# Fitting a minibinder to ribosomal protein bL9

How does a binder cover a nonpolar patch while accommodating the charges around it? This site on the large ribosomal subunit protein bL9 of Prochlorococcus marinus sets phenylalanine, alanine and isoleucine among acidic and basic side chains. All structures and binding effects here are computed, not measured.

Target sequence: MAKRVKVVLKEDILSLGKDGDVVEVAPGYARNFLLSQQKALAVTPSVLKQVEYRLAKKAELEAAKKQEAIDFETALKTIGRFSIKKQTGEDGVLFGTVTNGDVSEAIQLATQKEIDRRNIIVPEIHETGKYKVQVKLHSEVTAEINLEVIGN

Starting 74-residue minibinder: GEEEEEEEEEEEIEEEIEETKEQLRRAAKALKMLRKRARREGKNGYPTKKMIKIFINIYKFLLKKLKKLMKKLQ

Here is the predicted structure of the unmutated complex.
């Protein structure tokens, strides 16, 4: 029967566990890899409390980031419709297209908040009309906005 | 004819005015809720205070839009 030691992980380790898990491992693996490289700590009541506190603070921070994204989604929905003016021919066909930069600029005008254009997914827009555009605010929050393209 | 087109245009402007008024009400309600939340958070209310600023900017944007729309009917 191989001897085992208990350690608490300080990070996610593939095939072993997640940050904060108490796992049983071979003594050599613990000493020579997990503990020596500070990927885990020896299990004591003090260490467990310290890890729990750290994980709780991390969860609070992530929840706050998500809530901020939800609030901004509400902000975008409150505006409802964004308008972009583009040059057109007589048939309403644009001389170019509507880019994610154009949408970013429209959002900045209404909110005074700069959005990374890479998080804006714009369909192919070659004519005036009404379109739906997706704005990725957070890994779990994507806002859909209504865009009206007007010729000038 | 031409009279019907003008009536349709005015109806579209009036509809947009009512929509903008509703958007202003939503923004005001959101601001009230966010201010209450910021008071509860106290010293740790930085993210909520940033969002309040954003909604104030939105409210100003919508007021400017409403003013322009109302001028089109005069």
């Amino acid at each position: 029967m191989a001897k085992r030691v208990k350690v608490v992980l300080k990070e996610d380790i593939l095939s072993l566990g997640k940050d904060g898990d108490v796992v049983e491992v071979a003594p050599g693996y613990a000493r020579n890899f997990l503990l020596s490289q500070q990927k885990a700590l020896a299990v004591t009541p003090s260490v467990l409390k310290q890890v729990e506190y750290r994980l709780a603070k991390k969860a609070e921070l992530e929840a706050a980031k998500k809530q901020e994204a939800i609030d901004f989604e509400t902000a975008l929905k409150t505006i409802g419709r964004f308008s972009i003016k583009k040059q057109t021919g007589e048939d309403g066909v644009l001389f170019g297209t509507v880019t994610n930069g154009d949408v970013s600029e429209a959002i900045q005008l209404a909110t005074q908040k700069e959005i990374d254009r890479r998080n804006i997914i714009v369909p192919e827009i070659h004519e005036t009309g009404k379109y739906k555009v997706q704005v990725k605010l957070h890994s779990e929050v994507t806002a859909e906005i209504n865009l009206e393209v007007i010729g000038n | 004819g031409e009279e019907e087109e003008e009536e349709e245009e005015e109806e579209e402007i009036e509809e947009e005015i009512e929509e903008t008024k509703e958007q202003l009400r939503r923004a005001a309600k959101a601001l009230k809720m966010l201010r209450k939340r910021a008071r509860r958070e106290g010293k740790n209310g930085y993210p909520t205070k940033k969002m309040i600023k954003i909604f104030i900017n939105i409210y100003k944007f919508l007021l400017k839009k409403l003013k322009k729309l109302m001028k089109k009917l005069q």

The binder's second helix lays Met51, Ile54, Phe55, Ile58 and Phe61 across a surface that includes target Phe72, Ala75, Ile79 and Ala110. From its first helix, Glu16 and Glu19 form salt bridges with target Arg81, and Arg37 with target Asp71. Each trial makes swaps in the working design, the best binder so far.

## The central patch and its edges

Problem 1. Is predicted binding stronger or weaker with Glu16Lys/Ile54Lys?

Solution. Far weaker, and no reliable pose emerges. Glu16 paired with target Arg81, while Ile54 lay against target Phe72 and Lys113. Charge repulsion and the cost of burying lysine could both contribute.

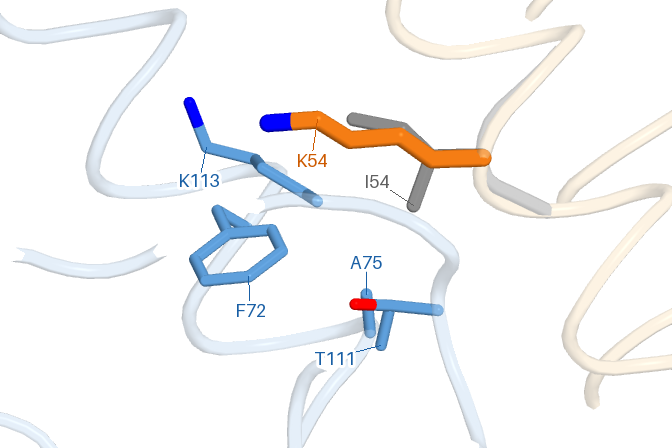
Ile54Lys laid onto the earlier pose near target Phe72 and Lys113, with the old side chain gray, the new orange and target residues blue. Only one of the repeated predictions is pictured each time, with dashes for its possible hydrogen bonds; the text counts only contacts that most of the models share.

Problem 2. Does Asn57Ile/Ile58Asn gain or lose predicted affinity?

Solution. It loses heavily, leaving the binder's placement uncertain. Asn57 touched target Gln112, and Ile58 covered target Ala75, Ile79 and Thr111. The exchange plausibly puts an amide on nonpolar surface and a hydrocarbon beside a polar neighbor.

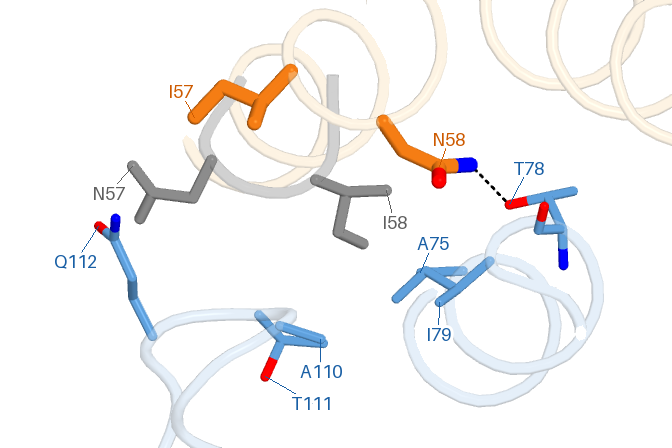
Asn57Ile/Ile58Asn near target Ala75, Ile79, Thr111 and Gln112.

Problem 3. Is Ile54Lys alone likely to harm binding?

Solution. Yes, severe harm is predicted, with no dependable pose. This swap is damaging even with Glu16 intact, probably because it replaces nonpolar packing on target Phe72 with a positive charge beside target Lys113.

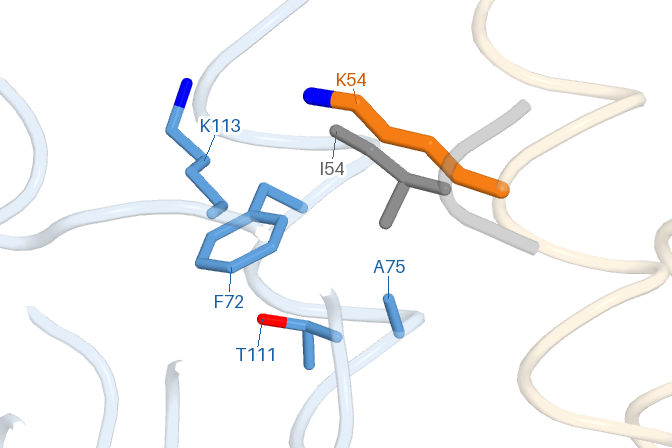
Ile54Lys beside target Phe72 and Lys113.

Problem 4. Would Glu16Pro/Leu34Gln/Phe61Trp mature affinity?

Solution. No, predicted affinity erodes sharply and the pose shifts. Position 16 loses its bridge to target Arg81, position 34 loses its faint contact with target Asp71, and Trp61 still meets target Ala110. Proline may disturb the first helix, but its effect is not isolated.

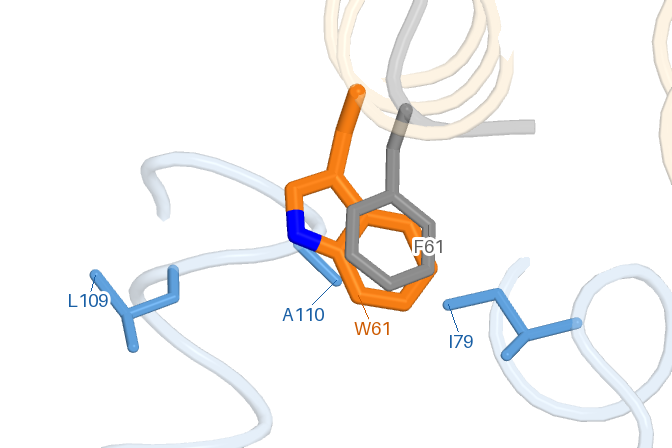
Phe61Trp near target Ile79, Leu109 and Ala110.

Problem 5. After Asn44Lys, how well does the binder bind?

Solution. About as well as before, by prediction. Neither residue at this loop position holds a lasting target contact, and the working design stays unchanged.

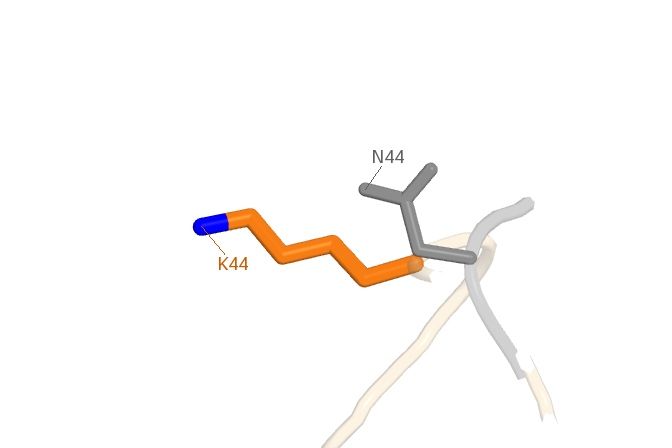
Asn44Lys, with no target residue close enough to draw.

Problem 6. Stronger or weaker: which describes Gln23Met/Arg37Asn/Phe55Thr?

Solution. Much weaker in the prediction, without a trustworthy pose. The swaps remove Gln23's hydrogen bond to the target Ile79 backbone, the charge paired with target Asp71, and the ring covering target Thr74 and Ala75. Any of these could matter.

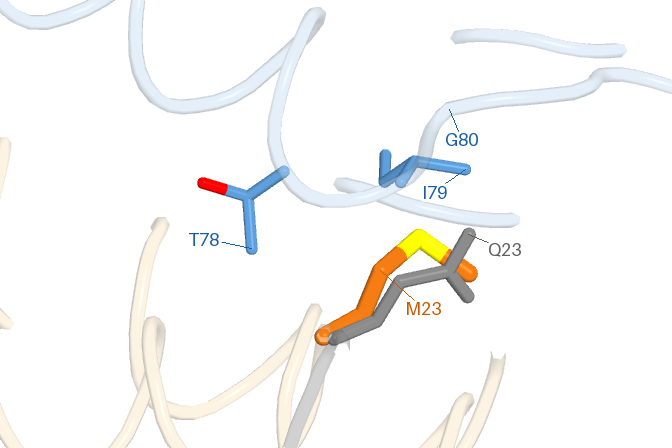
Gln23Met laid onto the earlier pose near target Thr78, Ile79 and Gly80.

Problem 7. Does Asn44Lys/Ile54Val gain or lose affinity?

Solution. It gains predicted affinity, and both swaps enter the working design. Lys44 now forms a salt bridge with target Glu60, while Val54 retains the contacts with target Phe72 and Lys113. Since Asn44Lys alone is neutral, the smaller valine seems to matter, either by fitting better or by letting the loop engage.

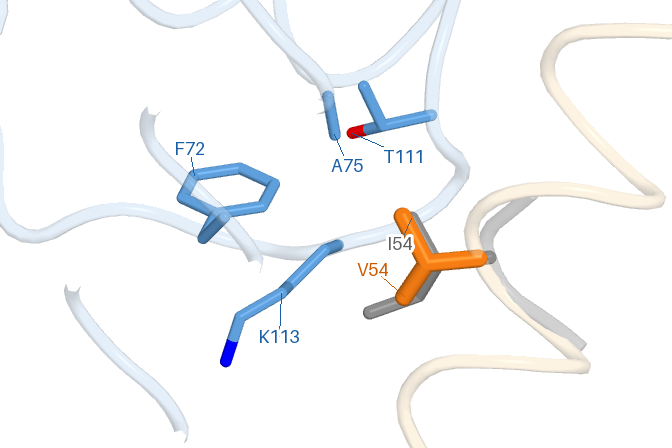
Ile54Val beside target Phe72 and Lys113.

## Along the target helix, from Glu60 to Ile79

Problem 8. Is Pro47Phe likely to be harmful?

Solution. No, it is predicted to help and is carried forward. Proline, early in the second helix, only grazed target Ala64. Phenylalanine reaches target Leu61, Ala64, Lys65 and Glu68, probably exploiting the hydrocarbon stems of the charged residues as well as the nonpolar side chains.

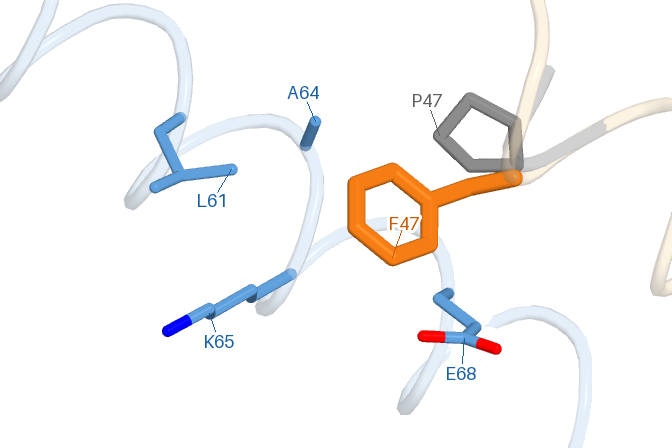
Pro47Phe with target Leu61, Ala64, Lys65 and Glu68.

Problem 9. Would Gln23Thr count as affinity-maturing?

Solution. No, computed affinity falls. Threonine rests against target Thr78 and Ile79 but appears too short to keep glutamine's hydrogen bond to the Ile79 backbone. A new bond from binder Arg26 to the target Thr78 backbone evidently does not compensate.

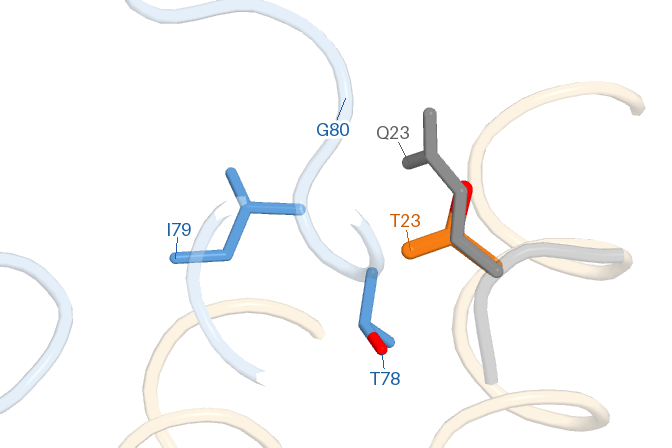
Gln23Thr near target Thr78, Ile79 and Gly80.

Problem 10. How well does the Phe47Tyr/Val54Ile/Phe55Tyr variant bind?

Solution. Far less well, the prediction suggests. Tyr47 leaves the target's Leu61 patch and hydrogen-bonds to target Asp71 and the Gln67 backbone, while binder Arg37 loses its salt bridge. Ile54 keeps only target Phe72, and Tyr55 trades target Thr74 for Thr78. New hydrogen bonds need not repay disrupted packing.

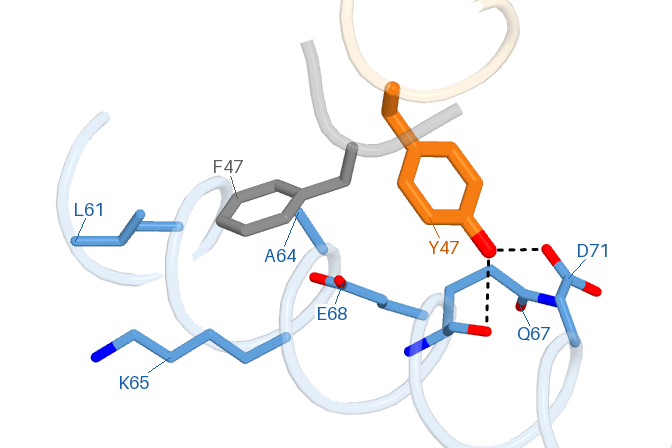
Phe47Tyr with target Leu61, Gln67, Glu68 and Asp71.

Problem 11. Is binding stronger or weaker with Lys44Glu/Phe47Leu/Val54Ala?

Solution. Predicted binding is far weaker. Glu44 brings negative charge near target Glu60, Leu47 misses target Leu61 and Lys65, and Ala54 gives up target Phe72 and Thr111. Repulsion and thinner packing may both contribute.

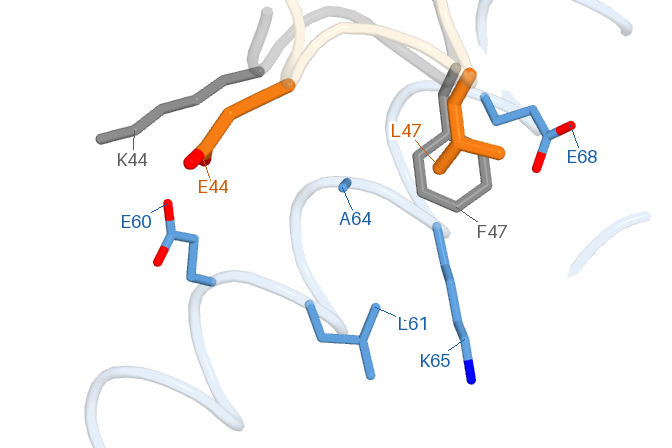
Lys44Glu/Phe47Leu near target Glu60, Leu61, Ala64 and Glu68.

Problem 12. Does Met51Phe gain or lose affinity?

Solution. A large loss is predicted, and the binder cannot be placed reliably. Flexible methionine fitted against target Glu68, Asp71 and Phe72, where a rigid ring may be harder to accommodate.

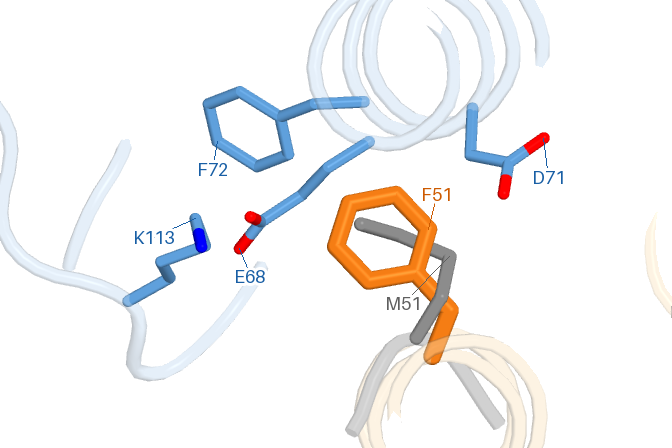
Met51Phe near target Glu68, Asp71 and Phe72.

Problem 13. Is Gln23Met/Phe47Ala/Ile58Leu likely to harm binding?

Solution. Yes, harm is expected. Met23 touches target Ile79 without the former hydrogen bond, and Ala47 loses the ring's contacts. Leu58 packs against target Ala75, Thr78 and Ile79 and makes a backbone hydrogen bond with target Ala110, while binder Lys50 pairs with target Glu68. These gains apparently fall short.

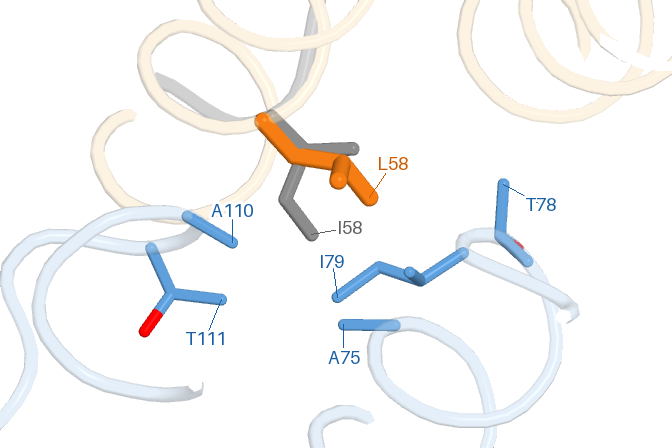
Ile58Leu near target Ala75, Thr78, Ile79 and Ala110.

Problem 14. Would Gln23Ile/Arg26Leu mature affinity?

Solution. No, modelled affinity drops steeply. Gln23 bonded to the target Ile79 backbone and Arg26 brushed target Thr78. Their replacements sit around target Pro45 and Leu48 in a different pose, suggesting that added nonpolar surface can draw a binder elsewhere.

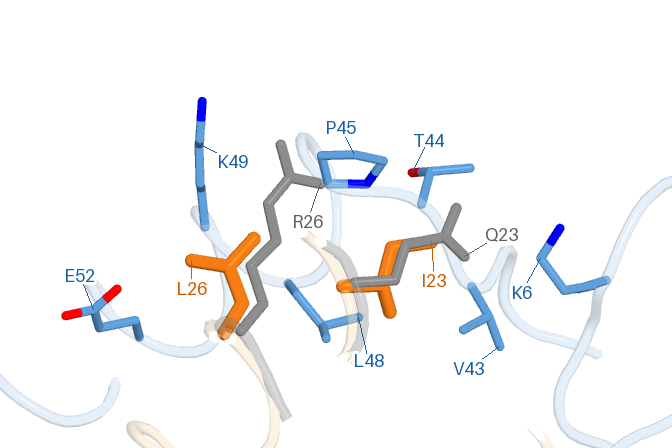
Gln23Ile/Arg26Leu near target Val43, Pro45, Leu48 and Lys49, with the old binder laid onto the new pose.

## The target loops and the neighboring core

Problem 15. After Glu11Ala/Ile58Val/Lys65Arg, how well does the binder bind?

Solution. Better, by prediction, and all three swaps are kept. Binder Arg65, like the lysine, lies near positive target Arg81, but now packs against it and hydrogen-bonds to the backbone of target Ile79 and Arg81. Val58 keeps target Ile79 and Thr111 but releases Ala75, and position 11 stays out of steady contact. Binder Phe61 gains target Ile79, while binder Glu19 loses its salt bridge and Gln23 its hydrogen bond. No single swap can be credited.

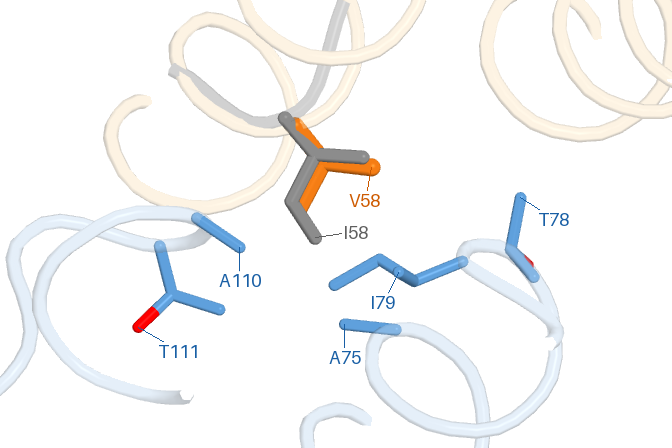
Ile58Val near target Ala75, Ile79 and Thr111.

Problem 16. Pick the word for Met51Phe/Phe61Leu: stronger or weaker?

Solution. Weaker, as computed. Phe51 keeps methionine's partners and adds target Lys113, but binder Phe47 loses target Lys65 and Glu68. Leu61 loses target Ile79, and binder Val58 loses target Thr111. Extra bulk in one place may loosen packing elsewhere.

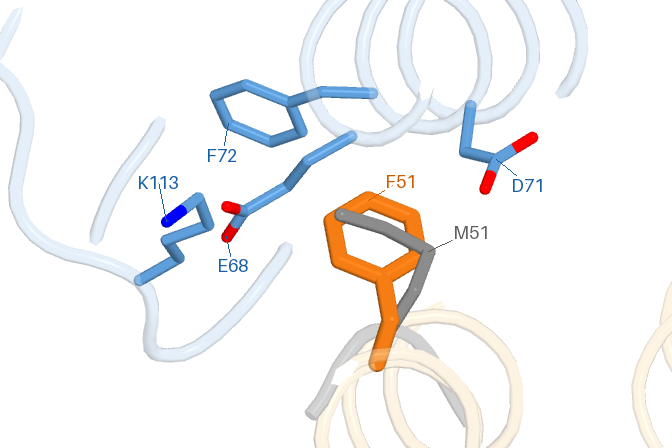
Met51Phe with target Glu68, Asp71, Phe72 and Lys113.

Problem 17. Does Glu16Tyr gain or lose affinity?

Solution. Neither; predicted affinity is about level, and the swap is not kept. Both side chains merely skim target Arg81. Binder Glu19 regains its bridge to that arginine without evident benefit.

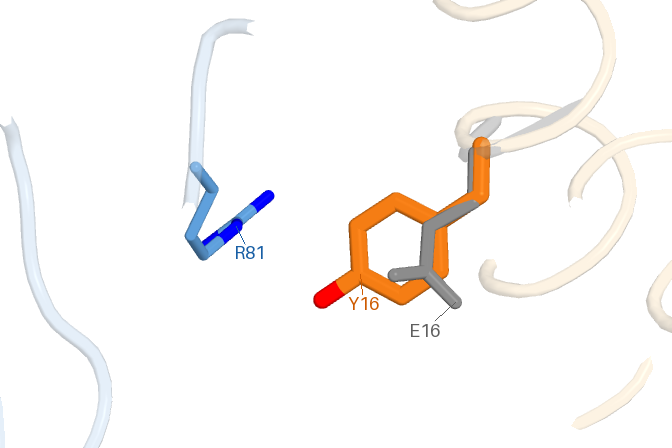
Glu16Tyr beside target Arg81.

Problem 18. Is Lys44Asn/Met51Arg/Phe61Met likely to be harmful?

Solution. Yes, the predicted damage is large. Asn44 loses the bridge to target Glu60, and Arg51 pairs with target Asp71 but leaves Phe72. Met61 keeps the ring's partners, while binder Phe47 and Arg37 lose some packing. The new salt bridge seems a poor exchange.

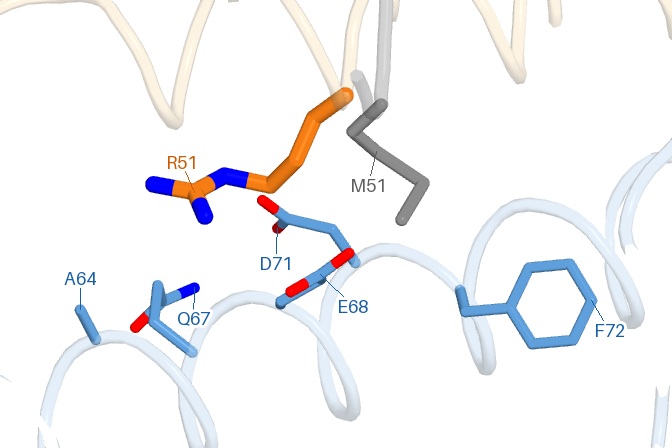
Met51Arg near target Glu68, Asp71 and Phe72.

Problem 19. Would Phe47Gln/Val54Asn/Phe61Met be affinity-maturing?

Solution. No, expected affinity declines. Gln47 retains only a glancing contact with target Glu68, Asn54 bonds to the target Thr111 backbone but leaves Phe72, and Met61 loses target Ala110. Binder Lys44 and Asn57 also lose polar links, so reduced nonpolar coverage may be only part of the cause.

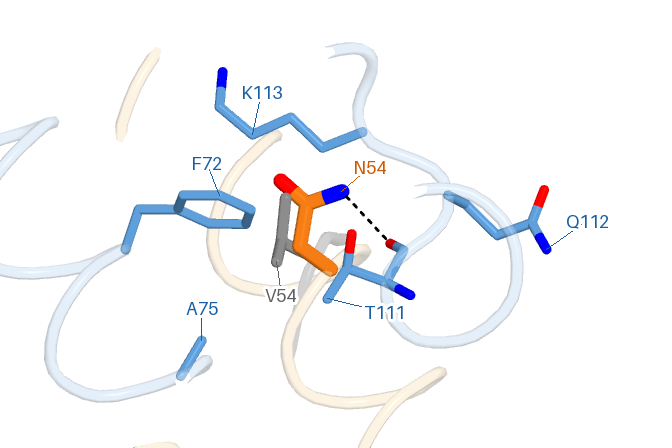
Val54Asn near target Phe72, Thr111 and Lys113.

## The whole interface

The best design comes from trial 15 and carries Glu11Ala/Asn44Lys/Pro47Phe/Ile54Val/Ile58Val/Lys65Arg. It is predicted to bind far better than the start, with a confidently modelled interface.

Final sequence: GEEEEEEEEEAEIEEEIEETKEQLRRAAKALKMLRKRARREGKKGYFTKKMIKVFINVYKFLLKRLKKLMKKLQ

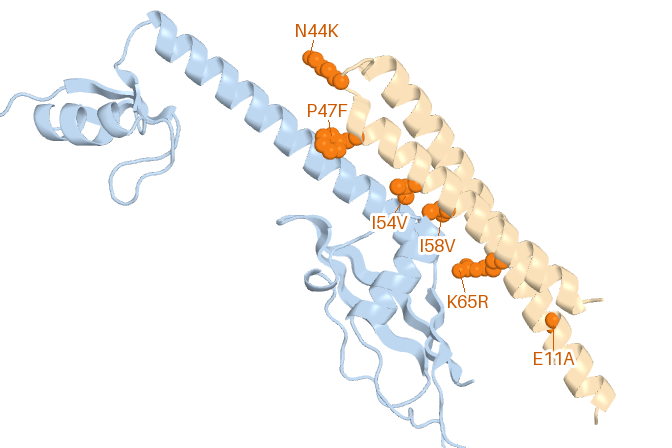
The final complex, with the target pale blue, the binder pale orange and side chains changed from the start as orange spheres.

The predictions favor a nonpolar stripe along the binder's second helix. Phe47 covers the patch around target Leu61 and Ala64, flexible Met51 and compact Val54 meet target Phe72, Phe55 covers target Thr74 and Ala75, and Val58 and Phe61 meet target Ile79.

Polar side chains border that stripe in the favored design. Binder Arg37 and Lys44 offer positive charge to target Asp71 and Glu60, while binder Asn57 and Arg65 hydrogen-bond to the target backbone.

Single swaps argue against lysine at binder position 54, phenylalanine at 51 and threonine at 23. Combined swaps suggest, less directly, avoiding small or polar residues at 47, asparagine at 58, negative charge at 44 and a nonpolar pair at 23 and 26. Overall, the predictions favor polar bonds that add to the central packing without displacing it.